A lone tryptophan near the end of the chain marks this site on a bacterial DUF4387 domain-containing protein, which also takes in a stretch of helix and the opening methionine. The binder is a nanobody of 124 residues. All structures and binding effects here are computed, and none has been tested in the laboratory.

Target sequence: MKKVYLKDIAKVLRSKNSGPFEMTLDIIFKNKEDYEKIKGLGIINEDLISRIYNIDREKIITFVYFDAANAIKITIPRLRPQGTVGETDMHAAQQHIPLMFVEVPWE

Starting nanobody: QVQLQESGGGLVQPGSSLRLSCAASGFPFEYWSMHWVRQAPGKGPEWVSSINHDGSIINYATSVKGRFSISRDNPSKTLYLQMNSLRPEDSAVYYCAAGPGYVGPGALGRLLYRGQGTQVTVSS

The two are predicted to dock like this:
Amino acid sequence: MKKVYLKDIAKVLRSKNSGPFEMTLDIIFKNKEDYEKIKGLGIINEDLISRIYNIDREKIITFVYFDAANAIKITIPRLRPQGTVGETDMHAAQQHIPLMFVEVPWE
Amino acid sequence: QVQLQESGGGLVQPGSSLRLSCAASGFPFEYWSMHWVRQAPGKGPEWVSSINHDGSIINYATSVKGRFSISRDNPSKTLYLQMNSLRPEDSAVYYCAAGPGYVGPGALGRLLYRGQGTQVTVSS
Repeated sequence: MKKVYLKDIAKVLRSKNSGPFEMTLDIIFKNKEDYEKIKGLGIINEDLISRIYNIDREKIITFVYFDAANAIKITIPRLRPQGTVGETDMHAAQQHIPLMFVEVPWE
Repeated sequence: QVQLQESGGGLVQPGSSLRLSCAASGFPFEYWSMHWVRQAPGKGPEWVSSINHDGSIINYATSVKGRFSISRDNPSKTLYLQMNSLRPEDSAVYYCAAGPGYVGPGALGRLLYRGQGTQVTVSS
């Protein structure tokens, strides 16, 4: 199989604040077939989130396969608490960028 | 519909060999890690072996290592378990299962699809 970037197969790949101390990462696939391929590969997992965002696995709040939406939803602590110097809603909306370039075997 | 259909079980004497097969359909088999899990009467499920999507990573439970060999054929969407030197304690229903990515000892807690199983009985 060739390697492709996650950004090139995901329908939606975004991050947002979900509370004063939390952010959510959403990865939504265009159809069930693509979702099932990614789910089966298991490349998007808690170890990956721990490495990419430099957080202990125990700090990952949720990691969920939402089969009905062909989606993976992840909640982690915010890298900067809301309202601190340098934090903006735009900063949280850009936290998905490390996930965009994760390579997956794809054909 | 995801389907996993095991076959190849039977009643054999200690020291015998059996080869189990699992025909898979309804999901992209070549993207999934595959597993064998067994369950003896009155016991909880026991992980036996796992193989990743392309066969490059394989792991076995210590109780079967050296005697069992897992393999897969992605074109035919089939998983195999070669069981050699069978012992009475290997008697169980053997299940073919699929789970995301992980091929280590903790795979049992991550299984998402499972077949109906095939009975293996090792008795003198």

Residues are numbered consecutively along each chain, with no antibody scheme. Every replacement is made in the nanobody and compared with the current lead, the best design so far.

Does proline 28 to asparagine, in CDR1, where the proline rests against the target's Glu36 and Lys37, undermine what the starting design does well? Yes, predicted binding falls sharply, and proline stays. The variant finds no reliable position on the target, perhaps because the ring both fits the helix and stiffens the loop.

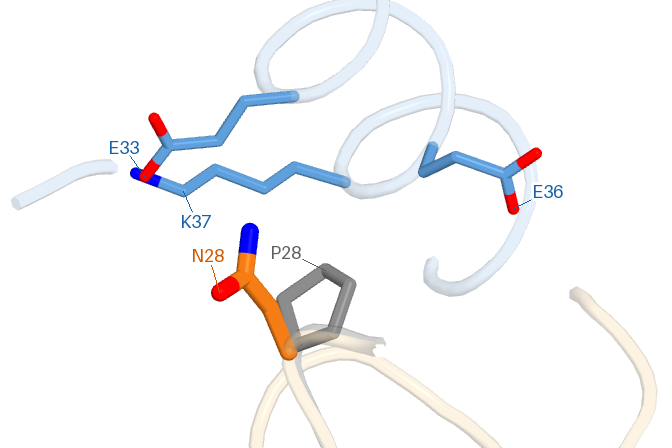
Proline 28 to asparagine, overlaid on the earlier pose, with the old side chain gray, the new one orange and target Glu33, Glu36 and Lys37 blue. Only one of the repeated predictions is pictured each time, with dashes for its possible hydrogen bonds; the text counts only contacts that most of the models share.

What does tyrosine 102 to glutamate do, at a CDR3 position with no lasting target contact? It strengthens predicted binding, and this variant becomes the current lead. Glutamate forms no lasting contact either, so the contacts do not explain the gain.

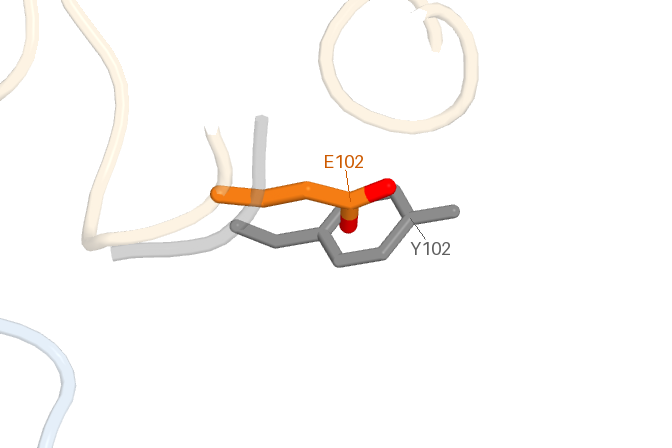
Tyrosine 102 to glutamate, with no target residue near enough to draw.

Could proline 100 to leucine, where CDR3 grazes the target's Lys39, Gly40 and Gly42, boost affinity? No, it is expected to reduce it. Leucine leans on target Lys39, but the backbone hydrogen bond from binder Gly101 to target Gly40 disappears. Proline may hold its neighbor in position for that bond.

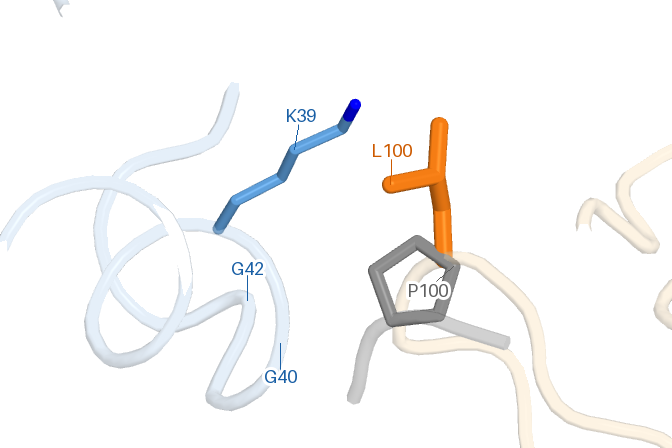
Proline 100 to leucine, beside target Lys39, Gly40 and Gly42.

With glutamate 102 to isoleucine, replacing a side chain that has no regular partner on the target, does the nanobody bind more tightly? No, predicted binding is essentially unchanged, and the current lead keeps glutamate. Isoleucine also lacks a partner, and the tie suggests that the earlier gain does not depend on negative charge.

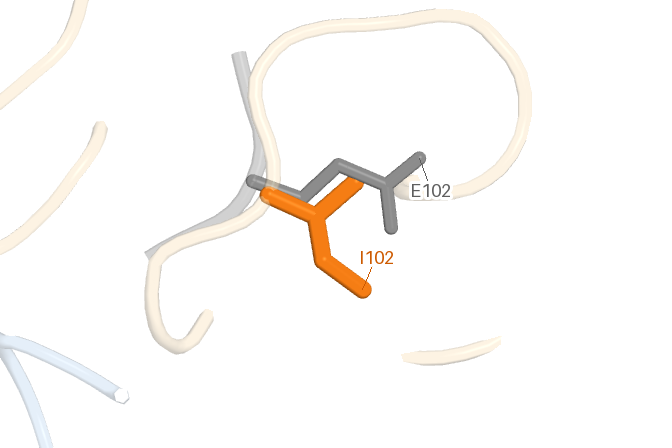
Glutamate 102 to isoleucine, with no target residue in range.

Is there a gain, a loss or no change from histidine 53 to valine, where CDR2 lies against the target's Leu41 and Pro105? A large loss is predicted. No convincing complex emerges, possibly because valine is too short to cover the same surface.

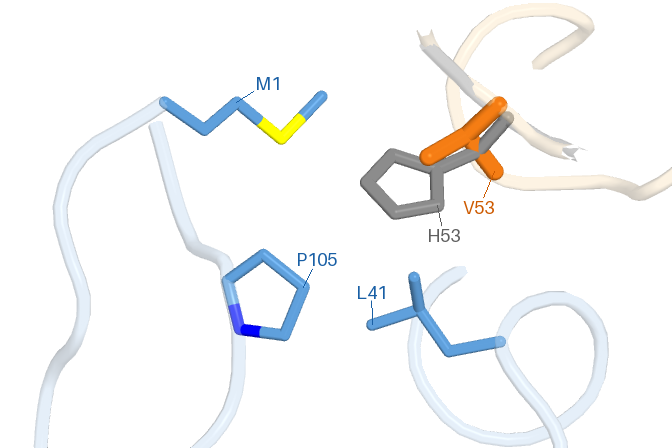
Histidine 53 to valine, overlaid on the earlier pose, with target Met1, Leu41 and Pro105.

Is it true that proline 100 to glutamate, at the light contact with target Lys39, Gly40 and Gly42, would impair recognition? It is, and the predicted damage is severe. Glutamate settles against target Lys39, and binder Arg110 no longer sits near the like charge of target Arg57, but binder Gly101 again loses its backbone bond. As with leucine, a changed loop shape is a plausible cause.

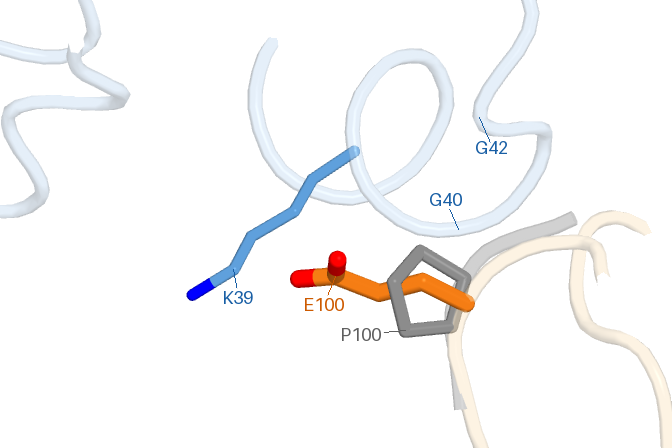
Proline 100 to glutamate, beside target Lys39, Gly40 and Gly42.

Does proline 28 to arginine, at the contact with target Glu36 and Lys37, undercut the current lead? Yes, modeled binding is far weaker. The nanobody has no dependable placement, suggesting that a long, flexible side chain cannot stand in for the compact ring, even with target glutamates nearby.

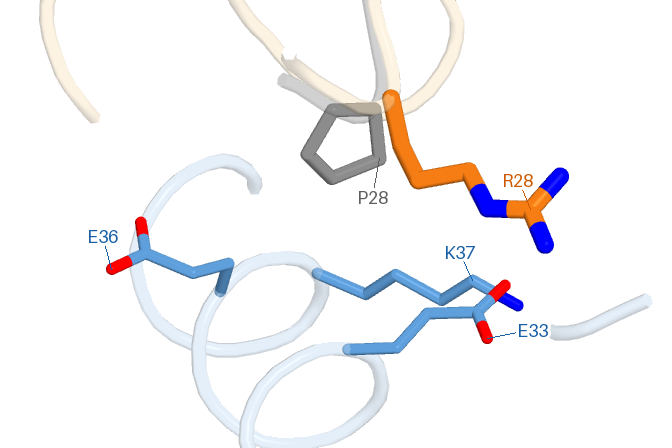
Proline 28 to arginine, overlaid on the earlier pose, with target Glu33, Glu36 and Lys37.

How does binding respond to leucine 112 to isoleucine, where CDR3 just brushes the target's Lys39? It is predicted to strengthen, and the replacement joins Glu102 in the current lead. Isoleucine touches that lysine just as lightly, but binder Tyr113 gains a hydrogen bond to target Glu36. The benefit may therefore come indirectly, through the positioning of this neighbor.

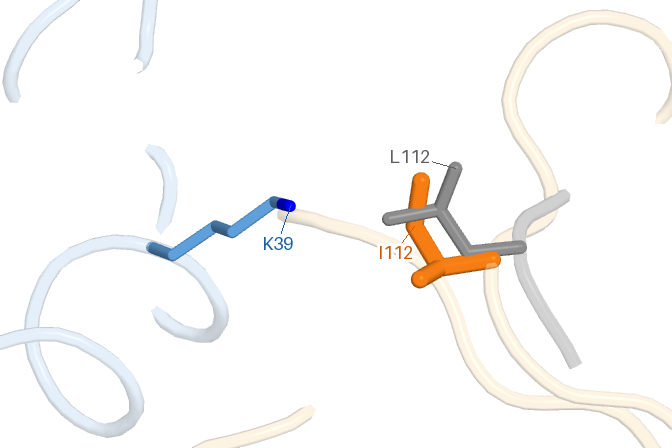
Leucine 112 to isoleucine, beside target Lys39.

Could histidine 53 to isoleucine, where the ring meets the target's Leu41, raise affinity? No, computed binding drops steeply. As in the valine trial, no trustworthy bound arrangement appears. An extra carbon does not help, so histidine's flat shape or polar nitrogens probably matter more than hydrophobicity.

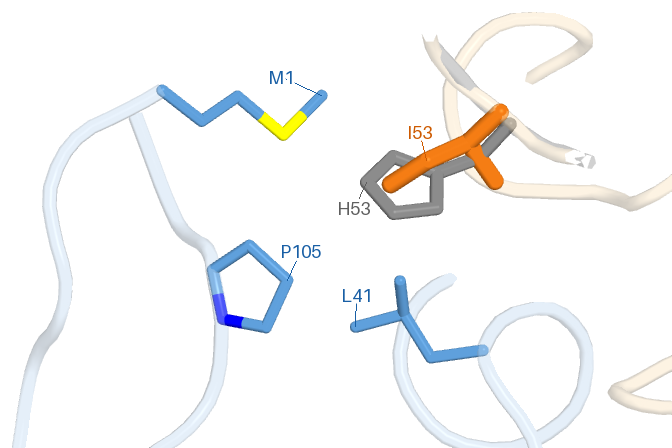
Histidine 53 to isoleucine, overlaid on the earlier pose, with target Met1, Leu41 and Pro105.

Does proline 28 to glutamate, exchanging the ring that sits on target Glu36 and Lys37, give a tighter binder? No, predicted binding is much weaker. Glutamate lies against target Glu33 and Lys37, bringing two negative charges together. Repulsion may add to the cost, but neutral and positive replacements also do badly, which points to the loss of proline itself.

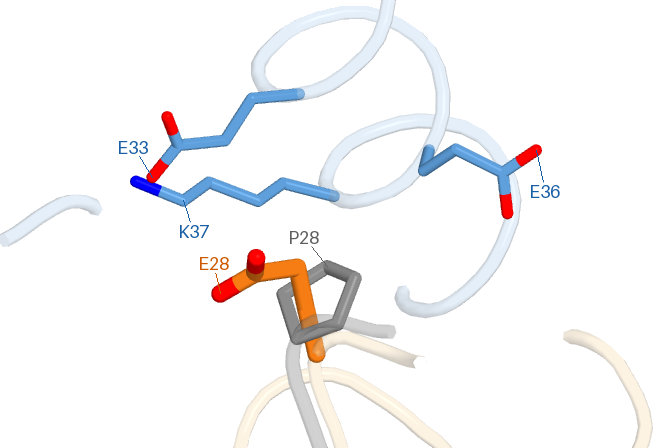
Proline 28 to glutamate, beside target Glu33, Glu36 and Lys37.

Does glycine 101 to serine, at the CDR3 backbone hydrogen bond to target Gly40, bring a gain, a loss or no change? It brings a large predicted loss. The bond vanishes, serine only skims target Leu41, and binder Glu30 stops resting on target Met1. Glycine allows backbone angles that other residues resist, and this loop may need them.

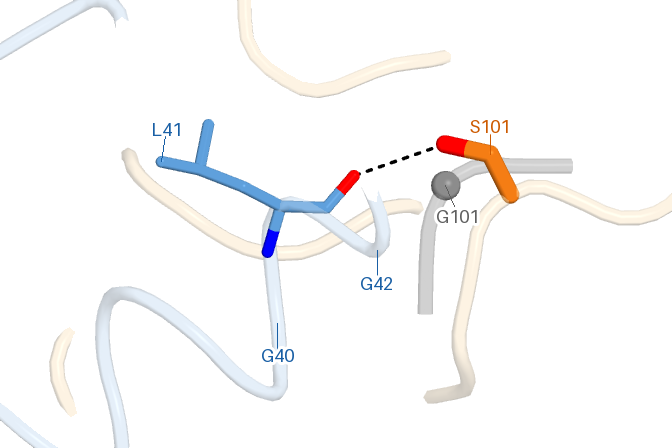
Glycine 101 to serine, beside target Gly40, Leu41 and Gly42.

In CDR1, Tyr31 nestles among the target's Met1, Lys37, Leu41 and Trp106, and hydrogen bonds to the target backbone at Leu41 and Glu107. Would tyrosine 31 to valine impair recognition? Yes, predicted recognition suffers greatly. The variant has no clear docking position, probably because valine cannot span the surface that the aromatic ring and its hydroxyl reach.

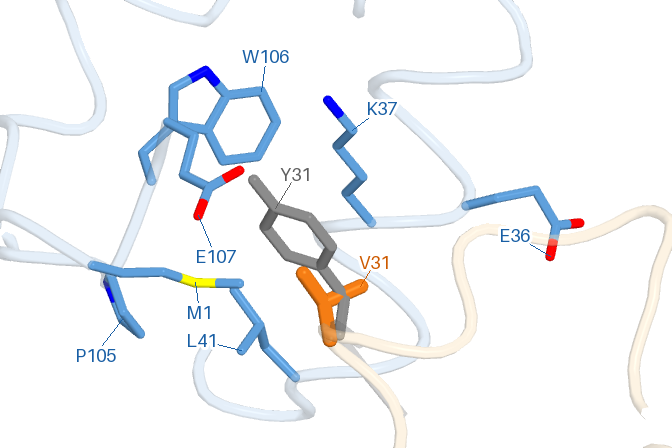
Tyrosine 31 to valine, overlaid on the earlier pose, with target Met1, Glu36, Lys37, Leu41, Pro105, Trp106 and Glu107.

Does isoleucine 112 to alanine, at the faint contact with target Lys39, undermine the current lead? No, it keeps pace in the prediction, though isoleucine is retained. Alanine has no consistent contact, so touching the lysine seems dispensable, and the earlier gain may owe more to removing leucine than to adding isoleucine.

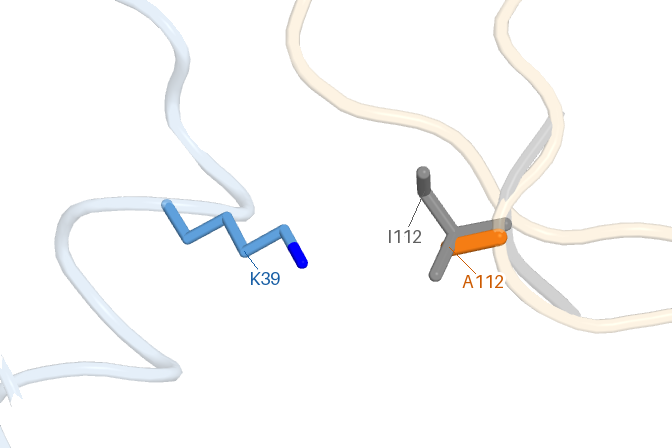
Isoleucine 112 to alanine, beside target Lys39.

What happens with tyrosine 31 to serine, replacing the ring surrounded by target Met1, Lys37, Leu41 and Trp106? Modeled binding weakens drastically. No reliable complex is found. Serine keeps a hydroxyl but, like valine, presumably lacks the necessary breadth and reach.

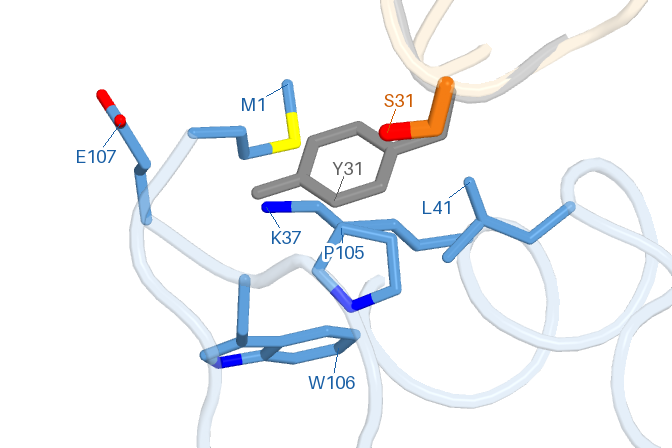
Tyrosine 31 to serine, with target Met1, Lys37, Leu41, Pro105, Trp106 and Glu107.

Could arginine 110 to lysine, at a CDR3 position with no persistent target contact in the current lead, improve affinity? No, binding is expected to stay level, and arginine remains. Lysine keeps the positive charge and likewise does not engage the target, which may be why little changes.

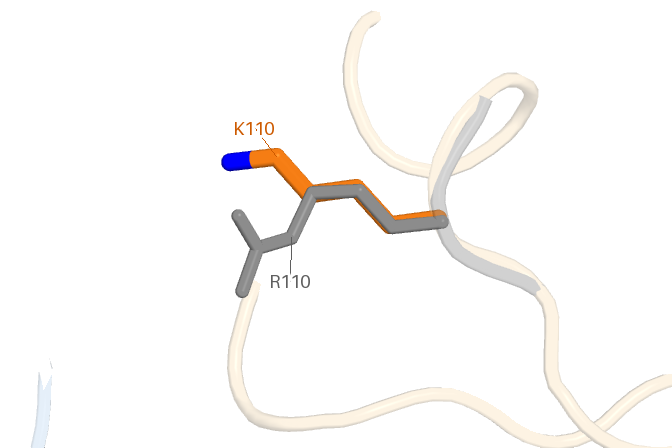
Arginine 110 to lysine, with no target residue close enough to show.

Does glycine 101 to histidine, at the backbone link to target Gly40, tighten binding? No, it is predicted to be far weaker. Yet the link survives, histidine hydrogen bonds to the backbone of target Leu41 and rests on target Gly42, and binder Pro100 closes against target Gly40. These contacts do not explain the loss, but together with the serine trial it suggests that a side chain here strains the loop.

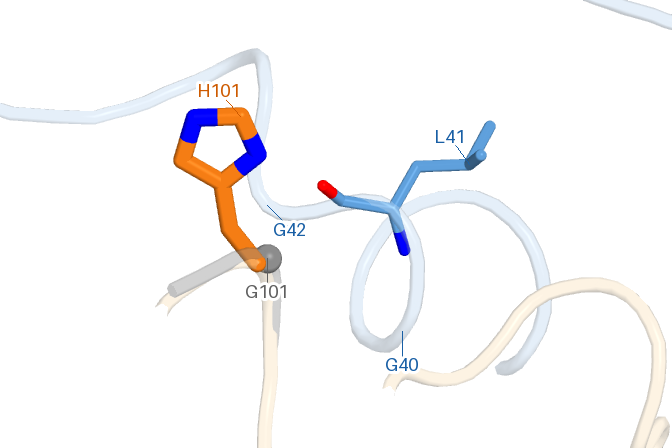
Glycine 101 to histidine, beside target Gly40, Leu41 and Gly42.

Is glutamate 30 to serine, where CDR1 leans on the target's Met1, a gain, a loss or neither? It is a predicted gain, and the current lead takes it on. Serine only grazes the methionine, so added contact is not the explanation. Removing a negative charge near target Glu107 might help, though that is conjecture.

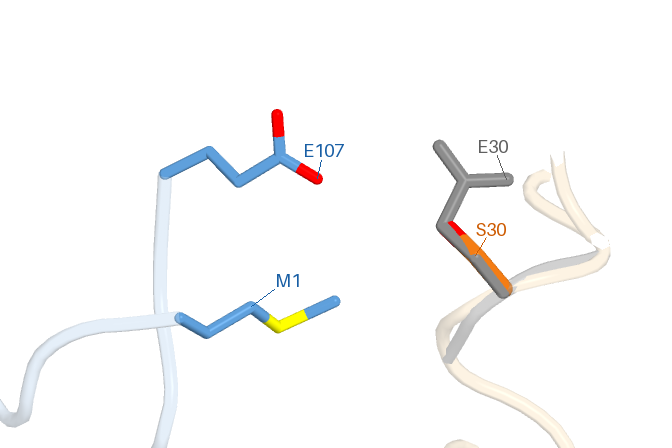
Glutamate 30 to serine, beside target Met1 and Glu107.

The best design of the series combines tyrosine 102 to glutamate, leucine 112 to isoleucine and glutamate 30 to serine. Its interface is modeled with confidence, and it is predicted to bind far better than the starting nanobody.

Final nanobody: QVQLQESGGGLVQPGSSLRLSCAASGFPFSYWSMHWVRQAPGKGPEWVSSINHDGSIINYATSVKGRFSISRDNPSKTLYLQMNSLRPEDSAVYYCAAGPGEVGPGALGRLIYRGQGTQVTVSS

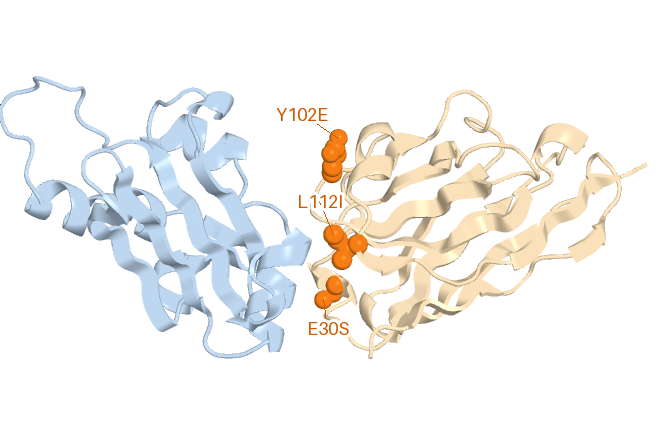
The whole final complex, with the target pale blue, the binder pale orange and the side chains that differ from the start as orange spheres.

The predictions favor a binder with a broad aromatic Tyr31 among the target's Met1, Lys37, Leu41 and Trp106, a rigid Pro28 against the target helix, and the His53 ring on target Leu41. In CDR3 they favor Pro100 followed by Gly101, whose backbone bonds to target Gly40. Binder Trp32 covers target Lys39 and Gly40, and both it and binder Tyr113 hydrogen bond to target Glu36, although no trial replaces either.

At the binder's margins, the predictions prefer serine to glutamate at 30, glutamate or isoleucine to tyrosine at 102, and isoleucine or alanine to leucine at 112, while arginine and lysine serve equally at 110. They argue against small residues at 31, branched aliphatic residues at 53, giving up either proline, and adding a side chain at 101, even one that makes more contacts.